The target was a transposase from Actinomycetes, possibly a single domain of it: MGRQSYSAEFRRKVLDLLAWGRSVAAVAHDLDLSDQSICNWRRQDRIDRGEAPGLSSAENHSRRRGR

The starting binder was a 116-residue nanobody: QVQLQESGGGLVQAGGSLRLSCAASGNPISLYNMGWYRQAPGKEREFVAGIVDELTTYADSVKGRFTISRDNAKNTVYLQMNSLKPEDTAVYYCAAARSGRPQAYWGQGTQVTVSS

Predicted structure:
């Protein structure tokens, strides 16, 4: 595995920075993260809150465990 | 319910420095994401700086000149403003919000005026 792993706590902090009105690009640059990662985390957060379609984080975790 | 009180504003010459303080009461600031916004006459309130635990972010217009920090023991957030420009003239507001919540708590503001 060559990908970075970020805790749920860290991802929450990053999304909180967006709530201050910062763009994805600005936050990505400031924290040396990819825009794609932040966009993915924002999309997953919207799913988890019932604001977009998709598998919740809980459903994804259960699928991995059940495999 | 956190209550916020800004101080440290005033009149300063271009190129000068000011340090704003935001004293909090009612709850510890460690429970909140903290930030600074500003509003110039006739303009919308704009983001200046924010701090989430150890992470900080700044508006492009202030990056490298302004520094947000906090002192949990004093229950106070600071904005160090260096190399001030006339376009930094505004009322500066401290803001507090819980993680993931849309509701922000605001102070009353402190005026900063930068003369050329």
């Amino acid at each position: 595995m060559g990908r970075q792993s970020y805790s749920a706590e860290f991802r929450r902090k990053v999304l909180d920075l967006l709530a201050w009105g910062r763009s994805v690009a600005a936050v990505a640059h400031d924290l040396d993260l990819s825009d794609q990662s932040i966009c993915n985390w924002r999309r997953q957060d919207r799913i988890d809150r019932g604001e977009a379609p998709g598998l919740s984080s809980a459903e994804n975790h259960s699928r991995r465990r059940g495999r | 319910q956190v209550q916020l009180q800004e101080s440290g504003g005033g009149l300063v010459q271009a190129g000068g420095s000011l340090r704003l303080s935001c004293a909090a009461s009612g709850n510890p600031i460690s429970l909140y994401n903290m930030g600074w916004y500003r509003q110039a006459p006739g303009k919308e309130r704009e983001f200046v700086a924010g701090i989430v635990d150890e992470l900080t972010t700044y508006a492009d217009s202030v990056k490298g000149r302004f520094t947000i920090s906090r002192d949990n023991a004093k229950n106070t957030v600071y904005l160090q403003m260096n190399s001030l420009k006339p376009e930094d003239t505004a009322v500066y507001y401290c803001a507090a919000a819980r993680s993931g919540r849309p509701q922000a708590y605001w102070g009353q503001g402190t005026q900063v005026t930068v003369s050329s």

The site was mostly helical, with the target's Phe10, Leu17, Trp20 and Leu31 offering hydrophobic surface among the charged Lys13, Asp16, Asp30 and, on a loop, Arg22. The nanobody's CDR1 and CDR3 met Asp16, its CDR2 stretched from Lys13 to Asp30, and framework residues Tyr37 and Phe47 lay against Trp20. Numbering is sequential along each chain, not an antibody scheme; residues named here up to 31 are the target's, and those from 33 onward the binder's.

All structures and binding effects came from computation, not experiment. Each step altered the best design so far, called the reference, and was compared with it.

## Step 1: Asn33 and Gly100

Changing Asn33 to Leu in CDR1 and Gly100 to Thr in CDR3 was predicted to impair binding. Both original residues had hydrogen-bonded to the target's Asp16, Gly100 through its backbone. The variant could not be placed reliably on the target. Leucine's side chain cannot donate a hydrogen bond and threonine restricts the backbone, so either might have been responsible.

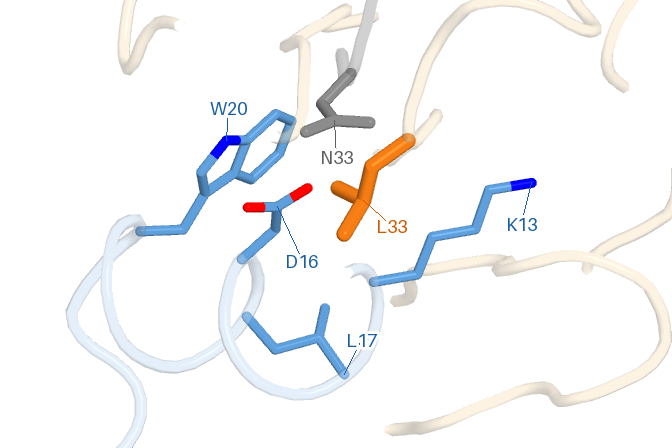
Asn33 to Leu near Asp16 and Trp20, with the old side chain gray, the new one orange and target residues blue. Dashes in these pictures mark polar contacts in a single prediction; some don't hold up in repeat predictions, and the text doesn't count them.

## Step 2: Met34 and Thr57

Met34 to Phe in CDR1, with Thr57 to Ser in CDR2, left predicted binding about the same. Residue 34 only grazed Trp20 in either form. Serine gave up threonine's packing against Leu17 and Arg22 but kept the hydrogen bonds to Arg22 and Asp30, suggesting that the hydroxyl mattered more than the methyl.

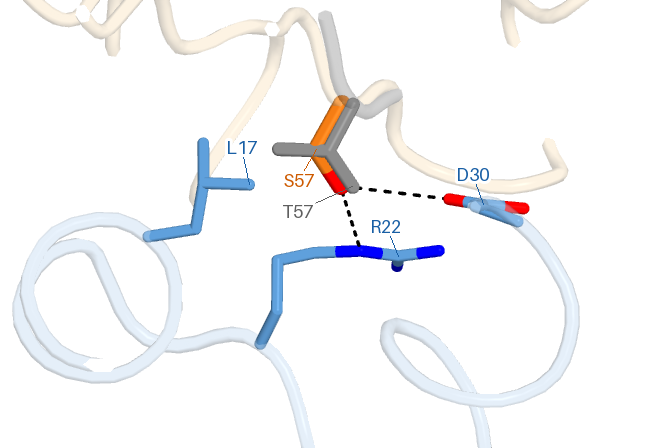
Thr57 to Ser beside the target's Leu17, Arg22 and Asp30.

## Step 3: Met34 and Arg98

With Met34 changed to Val and CDR3's Arg98 to Leu, expected affinity hardly moved. Valine also just brushed Trp20, and neither residue at 98 held a lasting contact with the target. The framework's Asp60 lost its salt bridge to Arg22 at no evident cost.

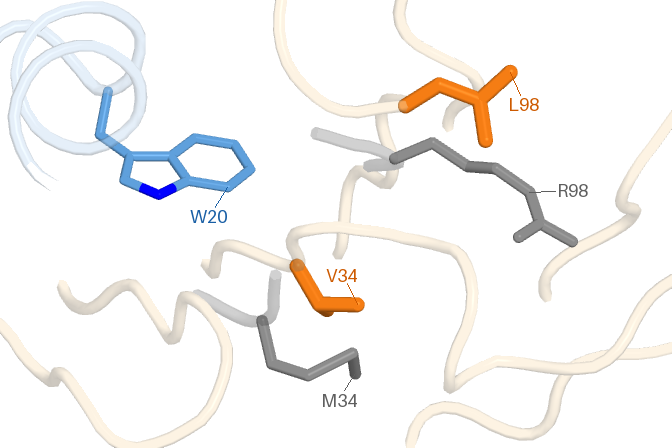
Met34 to Val and Arg98 to Leu, with the target's Trp20.

## Step 4: Asn33 and Tyr58

Asn33 to Phe, together with Tyr58 to Glu in CDR2, made a poorer predicted binder. Asn33 had bonded to Asp16, and Tyr58's backbone to Arg22, but the variant's position on the target was uncertain. A ring crowding Asp16 or a new negative charge near Asp30 could have explained this. The starting design remained the reference.

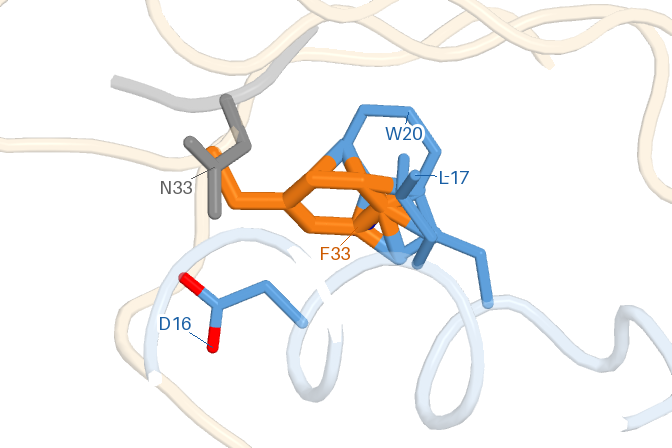
Asn33 to Phe near the target's Asp16, Leu17 and Trp20.

## Step 5: Ala97

Ala97 to Arg in CDR3 was predicted to boost binding, and this variant became the reference. Alanine had made no consistent contact, whereas arginine reached the target's Ala19. Its long side chain probably helped by covering more of the helix, outweighing the loss of Leu55's contact with Phe10.

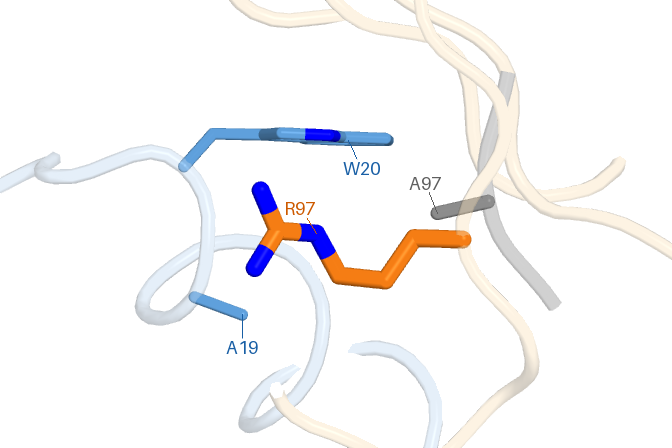
Ala97 to Arg beside the target's Ala19 and Trp20.

## Step 6: Met34 and Gly35

For Met34 to Phe combined with Gly35 to Ala in CDR1, the predicted effect was positive, and both were carried forward. Phe34 stayed marginal, but Ala35 rested against Trp20, which glycine had scarcely reached. Ala95 also met that ring as Asn33 left it, and Leu55 regained Phe10. A methyl filling space beside the indole was the likelier explanation, since Phe34 had brought no gain in step 2, though Ala35 was not tested separately.

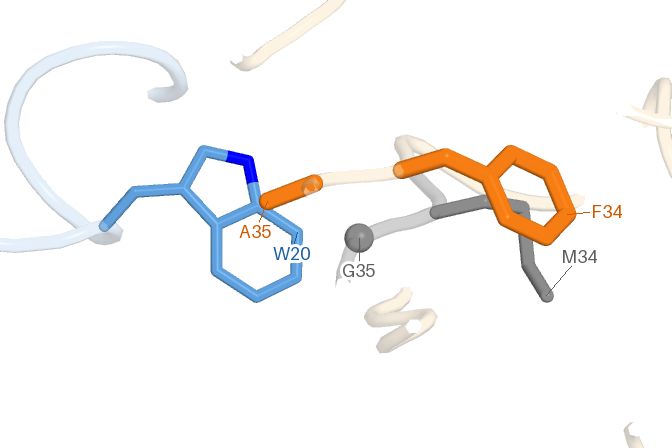
Gly35 to Ala and Met34 to Phe next to the target's Trp20.

## Step 7: Asn33 and Thr57

Asn33 to Gly and Thr57 to Ser made little difference to predicted binding. Glycine gave up the hydrogen bond to Asp16 and only skimmed Trp20, while serine again kept the bonds to Arg22 and Asp30. Asn33's hydrogen bond therefore appeared dispensable.

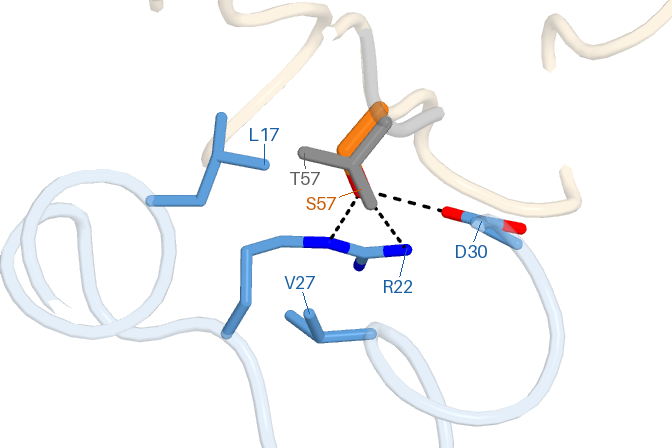
Thr57 to Ser among the target's Leu17, Arg22, Val27 and Asp30.

## Step 8: Val52 and Glu54

Two CDR2 changes, Val52 to Met and Glu54 to Thr, were expected to reduce affinity sharply. Methionine kept valine's contacts with Lys13, Asp16 and Leu17 and added Trp20, but threonine lost Glu54's salt bridge to Lys13. Leu55 also came away from Phe10, Lys13 and Leu17. The longer side chain may have displaced the loop, or the missing charge may have loosened it.

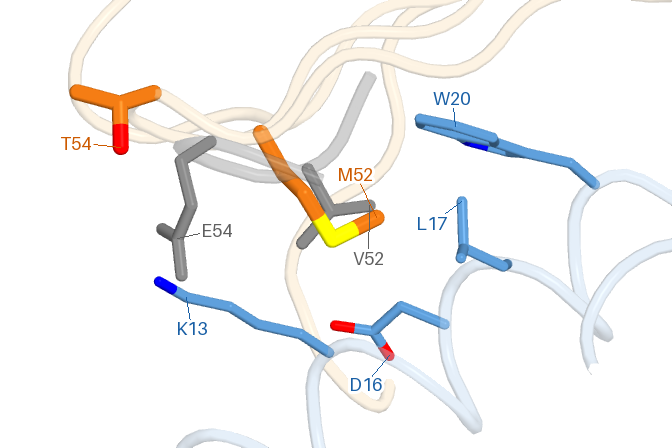
Val52 to Met and Glu54 to Thr near the target's Lys13, Asp16, Leu17 and Trp20.

## Step 9: Tyr58

Changing Tyr58 to Asn had no appreciable predicted effect. In the reference, this residue hydrogen-bonded to Arg22 and Asp30 through its backbone, and asparagine did the same, so the aromatic ring seemed unnecessary.

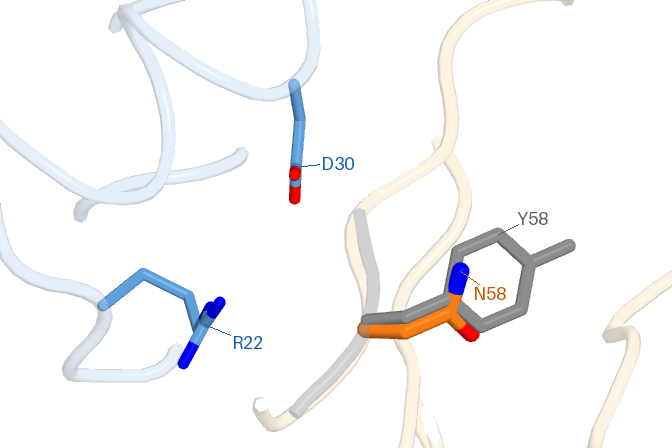
Tyr58 to Asn beside the target's Arg22 and Asp30.

## Step 10: Tyr58

Tyr58 to Arg gave a comparable predicted binder. The backbone bonds to Arg22 and Asp30 persisted, and the positive charge found no salt bridge with Asp30. Main-chain contacts like these often tolerate very different side chains.

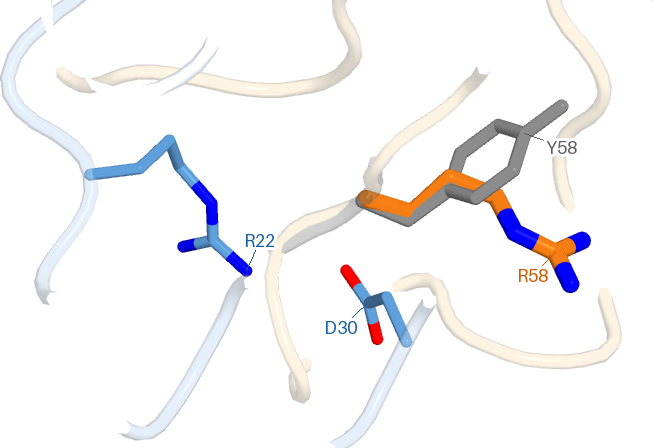
Tyr58 to Arg with the target's Arg22 and Asp30.

## Step 11: Phe34 and Ala35

Phe34 to Val with Ala35 to Gly was predicted to diminish binding, so Phe34 and Ala35 stayed. Residue 34 remained peripheral, but positions 35 and 95 both lost their close fit against Trp20, although Asn33 returned to it. This mirrored step 6 and supported the inference that the methyl at 35 was useful.

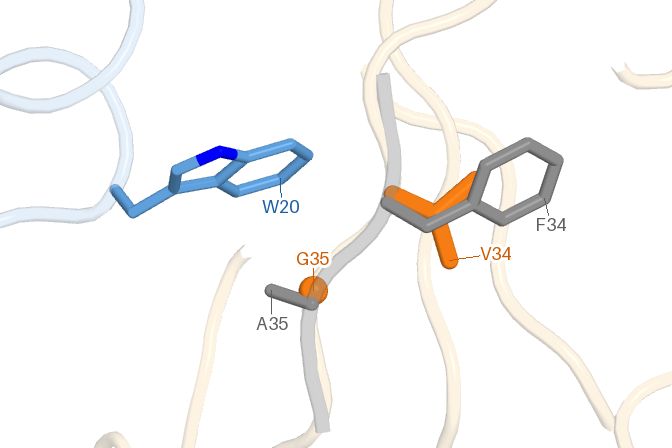
Ala35 to Gly and Phe34 to Val near the target's Trp20.

## Step 12: Thr57

The predicted effect of Thr57 to Phe was negative. The ring lay against Leu17, Val27 and Asp30 but could not make threonine's hydrogen bonds to Arg22 and Asp30, and Leu55 slipped off Phe10 and Leu17. Given that serine had been tolerated, this charged patch seemed to prefer a small residue with a hydroxyl.

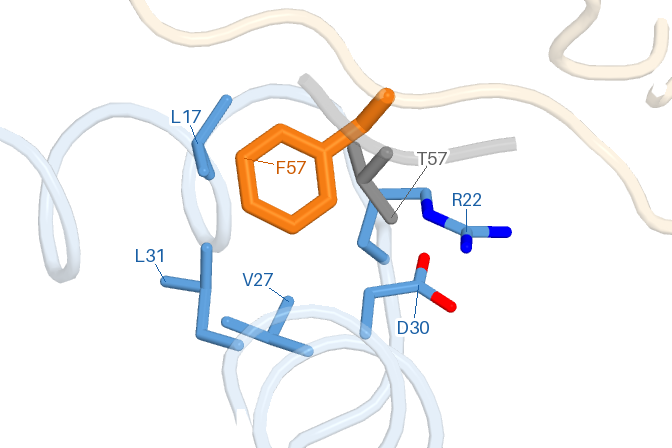
Thr57 to Phe among the target's Leu17, Arg22, Val27, Asp30 and Leu31.

## Step 13: Arg97 and Ser99

Arg97 to Ser and Ser99 to Val, both in CDR3, produced a much poorer predicted binder. In the reference, Arg97 covered Ala19 and Trp20 and hydrogen-bonded to Ala19's backbone, while Ser99 bonded to Asp16. Ser97 only grazed Trp20, and Val99, lacking a hydroxyl, merely brushed Arg12 and Asp16. Both losses plausibly contributed.

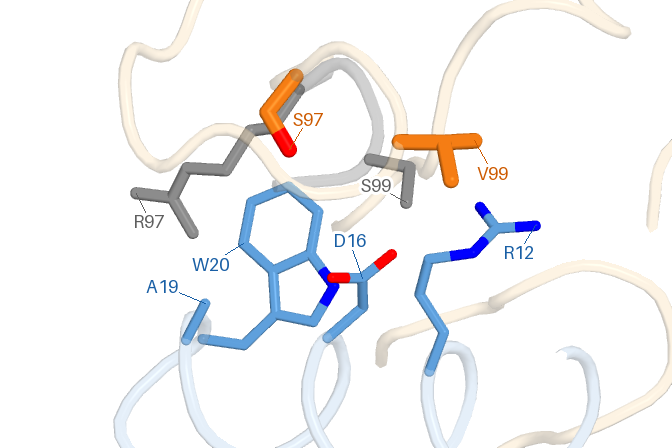
Arg97 to Ser and Ser99 to Val near the target's Arg12, Asp16, Ala19 and Trp20.

## Step 14: Asn33

Asn33 to Tyr was predicted to impair binding severely. Tyrosine pressed against Asp16 and Trp20, and the hydrogen bonds to Asp16 from both residue 33 and Gly100's backbone disappeared. Because glycine had been tolerated at 33, bulk that disturbed CDR3 was a better explanation than the loss of asparagine's own bond.

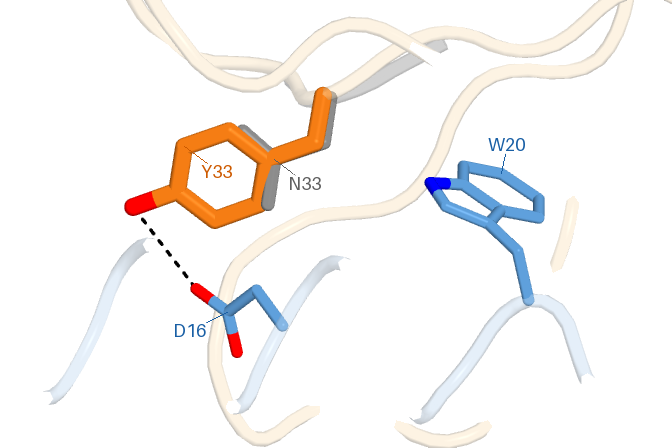
Asn33 to Tyr beside the target's Asp16 and Trp20.

## Step 15: Gly50 and Leu55

Changing both Gly50 and Leu55 to Asp in CDR2 had a strongly negative predicted effect. Gly50 had sat at the edge of Leu17, and Leu55 had nestled among Phe10, Lys13, Leu17 and Leu31. No dependable binding arrangement emerged for the variant. Burying a carboxylate against hydrophobic surface is costly, which could have applied at either position.

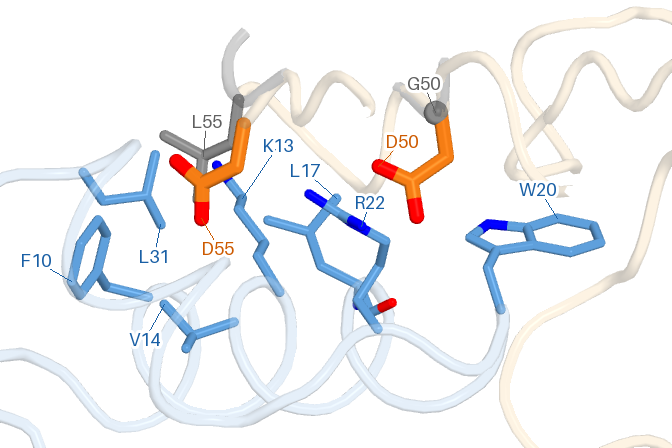
Leu55 to Asp and Gly50 to Asp, laid onto the earlier design's pose, near the target's Phe10, Lys13, Leu17 and Leu31.

## Step 16: Ala95 and Arg97

Ala95 to Phe and Arg97 to Tyr in CDR3 were expected to reduce affinity greatly. Both original residues had lain against Trp20, with Arg97 also bonding to Ala19's backbone. The variant's placement was too uncertain to read contacts from, but the rings may have overfilled the space around Trp20.

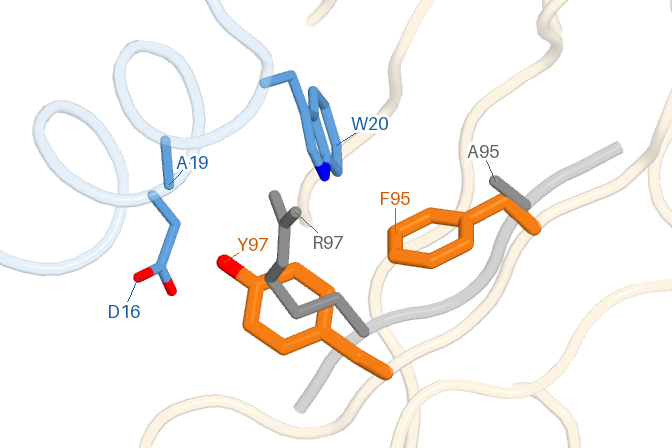
Arg97 to Tyr and Ala95 to Phe near the target's Asp16, Ala19 and Trp20.

## Step 17: Asp53 and Leu55

Replacing CDR2's Asp53 and Leu55 with Tyr was predicted to diminish binding. Tyr53 still touched Lys13 but could not form aspartate's salt bridge. Tyr55 kept Phe10, Lys13 and Leu31 while losing Leu17, perhaps because a flat ring fitted less well than leucine. The two effects could not be separated.

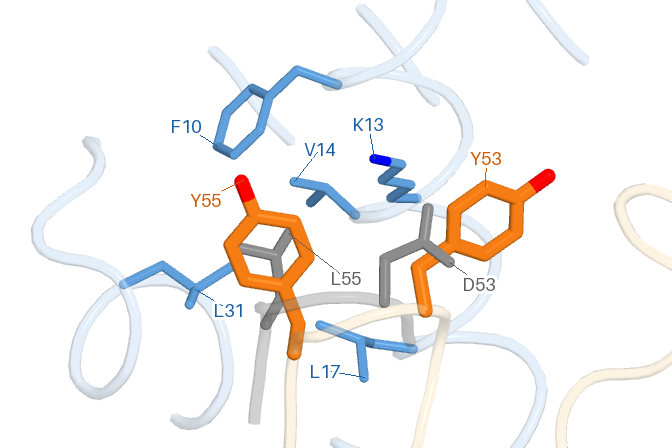
Leu55 to Tyr and Asp53 to Tyr near the target's Phe10, Lys13, Leu17 and Leu31.

## Step 18: Asn33 and Arg98

After Asn33 was changed to Thr and Arg98 to Gln, predicted binding was essentially unchanged. Threonine leaned on Asp16 and hydrogen-bonded to Trp20 instead, again suggesting room for a small residue. Gln98, like arginine, stayed clear of the target. The step 6 design remained the reference.

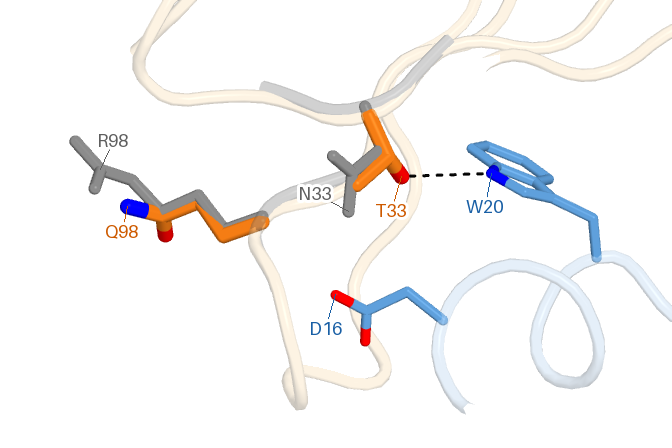
Asn33 to Thr and Arg98 to Gln, with the target's Asp16 and Trp20.

## Step 19: Val52 and Asp53

Val52 to Ser with Asp53 to Glu in CDR2 was predicted to improve binding, and both were kept. Serine left Asp16, stayed against Lys13 and Leu17, and added a hydrogen bond to Lys13's backbone. Glu53 still touched Lys13 but lacked the salt bridge and sat near the like-charged Glu9. Elsewhere, Asn33's hydrogen bond moved from Asp16 to Trp20, Ser99 reached Arg12 and Leu55 lost Leu17. Serine's new bond was a plausible source of the gain, but neither change was tested alone.

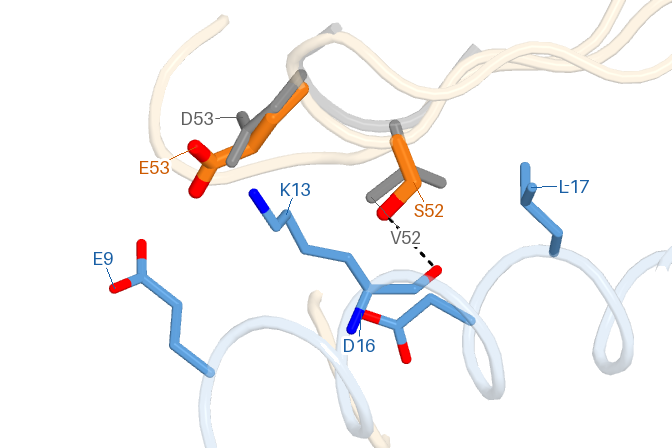
Val52 to Ser and Asp53 to Glu near the target's Glu9, Lys13, Asp16 and Leu17.

## The final design

The step 19 design was the best overall: QVQLQESGGGLVQAGGSLRLSCAASGNPISLYNFAWYRQAPGKEREFVAGISEELTTYADSVKGRFTISRDNAKNTVYLQMNSLKPEDTAVYYCAARRSGRPQAYWGQGTQVTVSS

It carried Met34 to Phe, Gly35 to Ala, Val52 to Ser, Asp53 to Glu and Ala97 to Arg. It was a far better predicted binder than the start, with moderate confidence in the modelled interface.

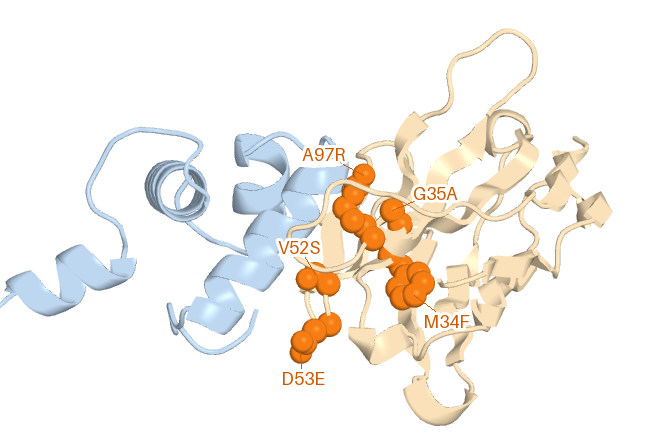
The final complex, with the target pale blue, the binder pale orange and side chains differing from the start as orange spheres.

## What this target wanted

The predictions favored a close fit around the target's Trp20, with alanines at binder positions 35 and 95 beside the untested Tyr37 and Phe47, and a long arginine at 97 reaching Ala19. Near Asp16, they favored a small residue at 33, leaving Ser99 and Gly100's backbone free to hydrogen-bond.

In CDR2, the preferred designs had a compact residue at 52, Glu54 paired with Lys13, leucine at 55 against Phe10 and Leu31, and a small hydroxyl-bearing residue at 57 for Arg22 and Asp30. Positions 34, 58 and 98 appeared more permissive.

The predictions argued against aromatic rings at 33 and 57. With less certainty, because the changes came in pairs, they also disfavored extra bulk at 52 and 95, tyrosine at 53, 55 or 97, and acidic residues facing the hydrophobic patch at 50 or 55.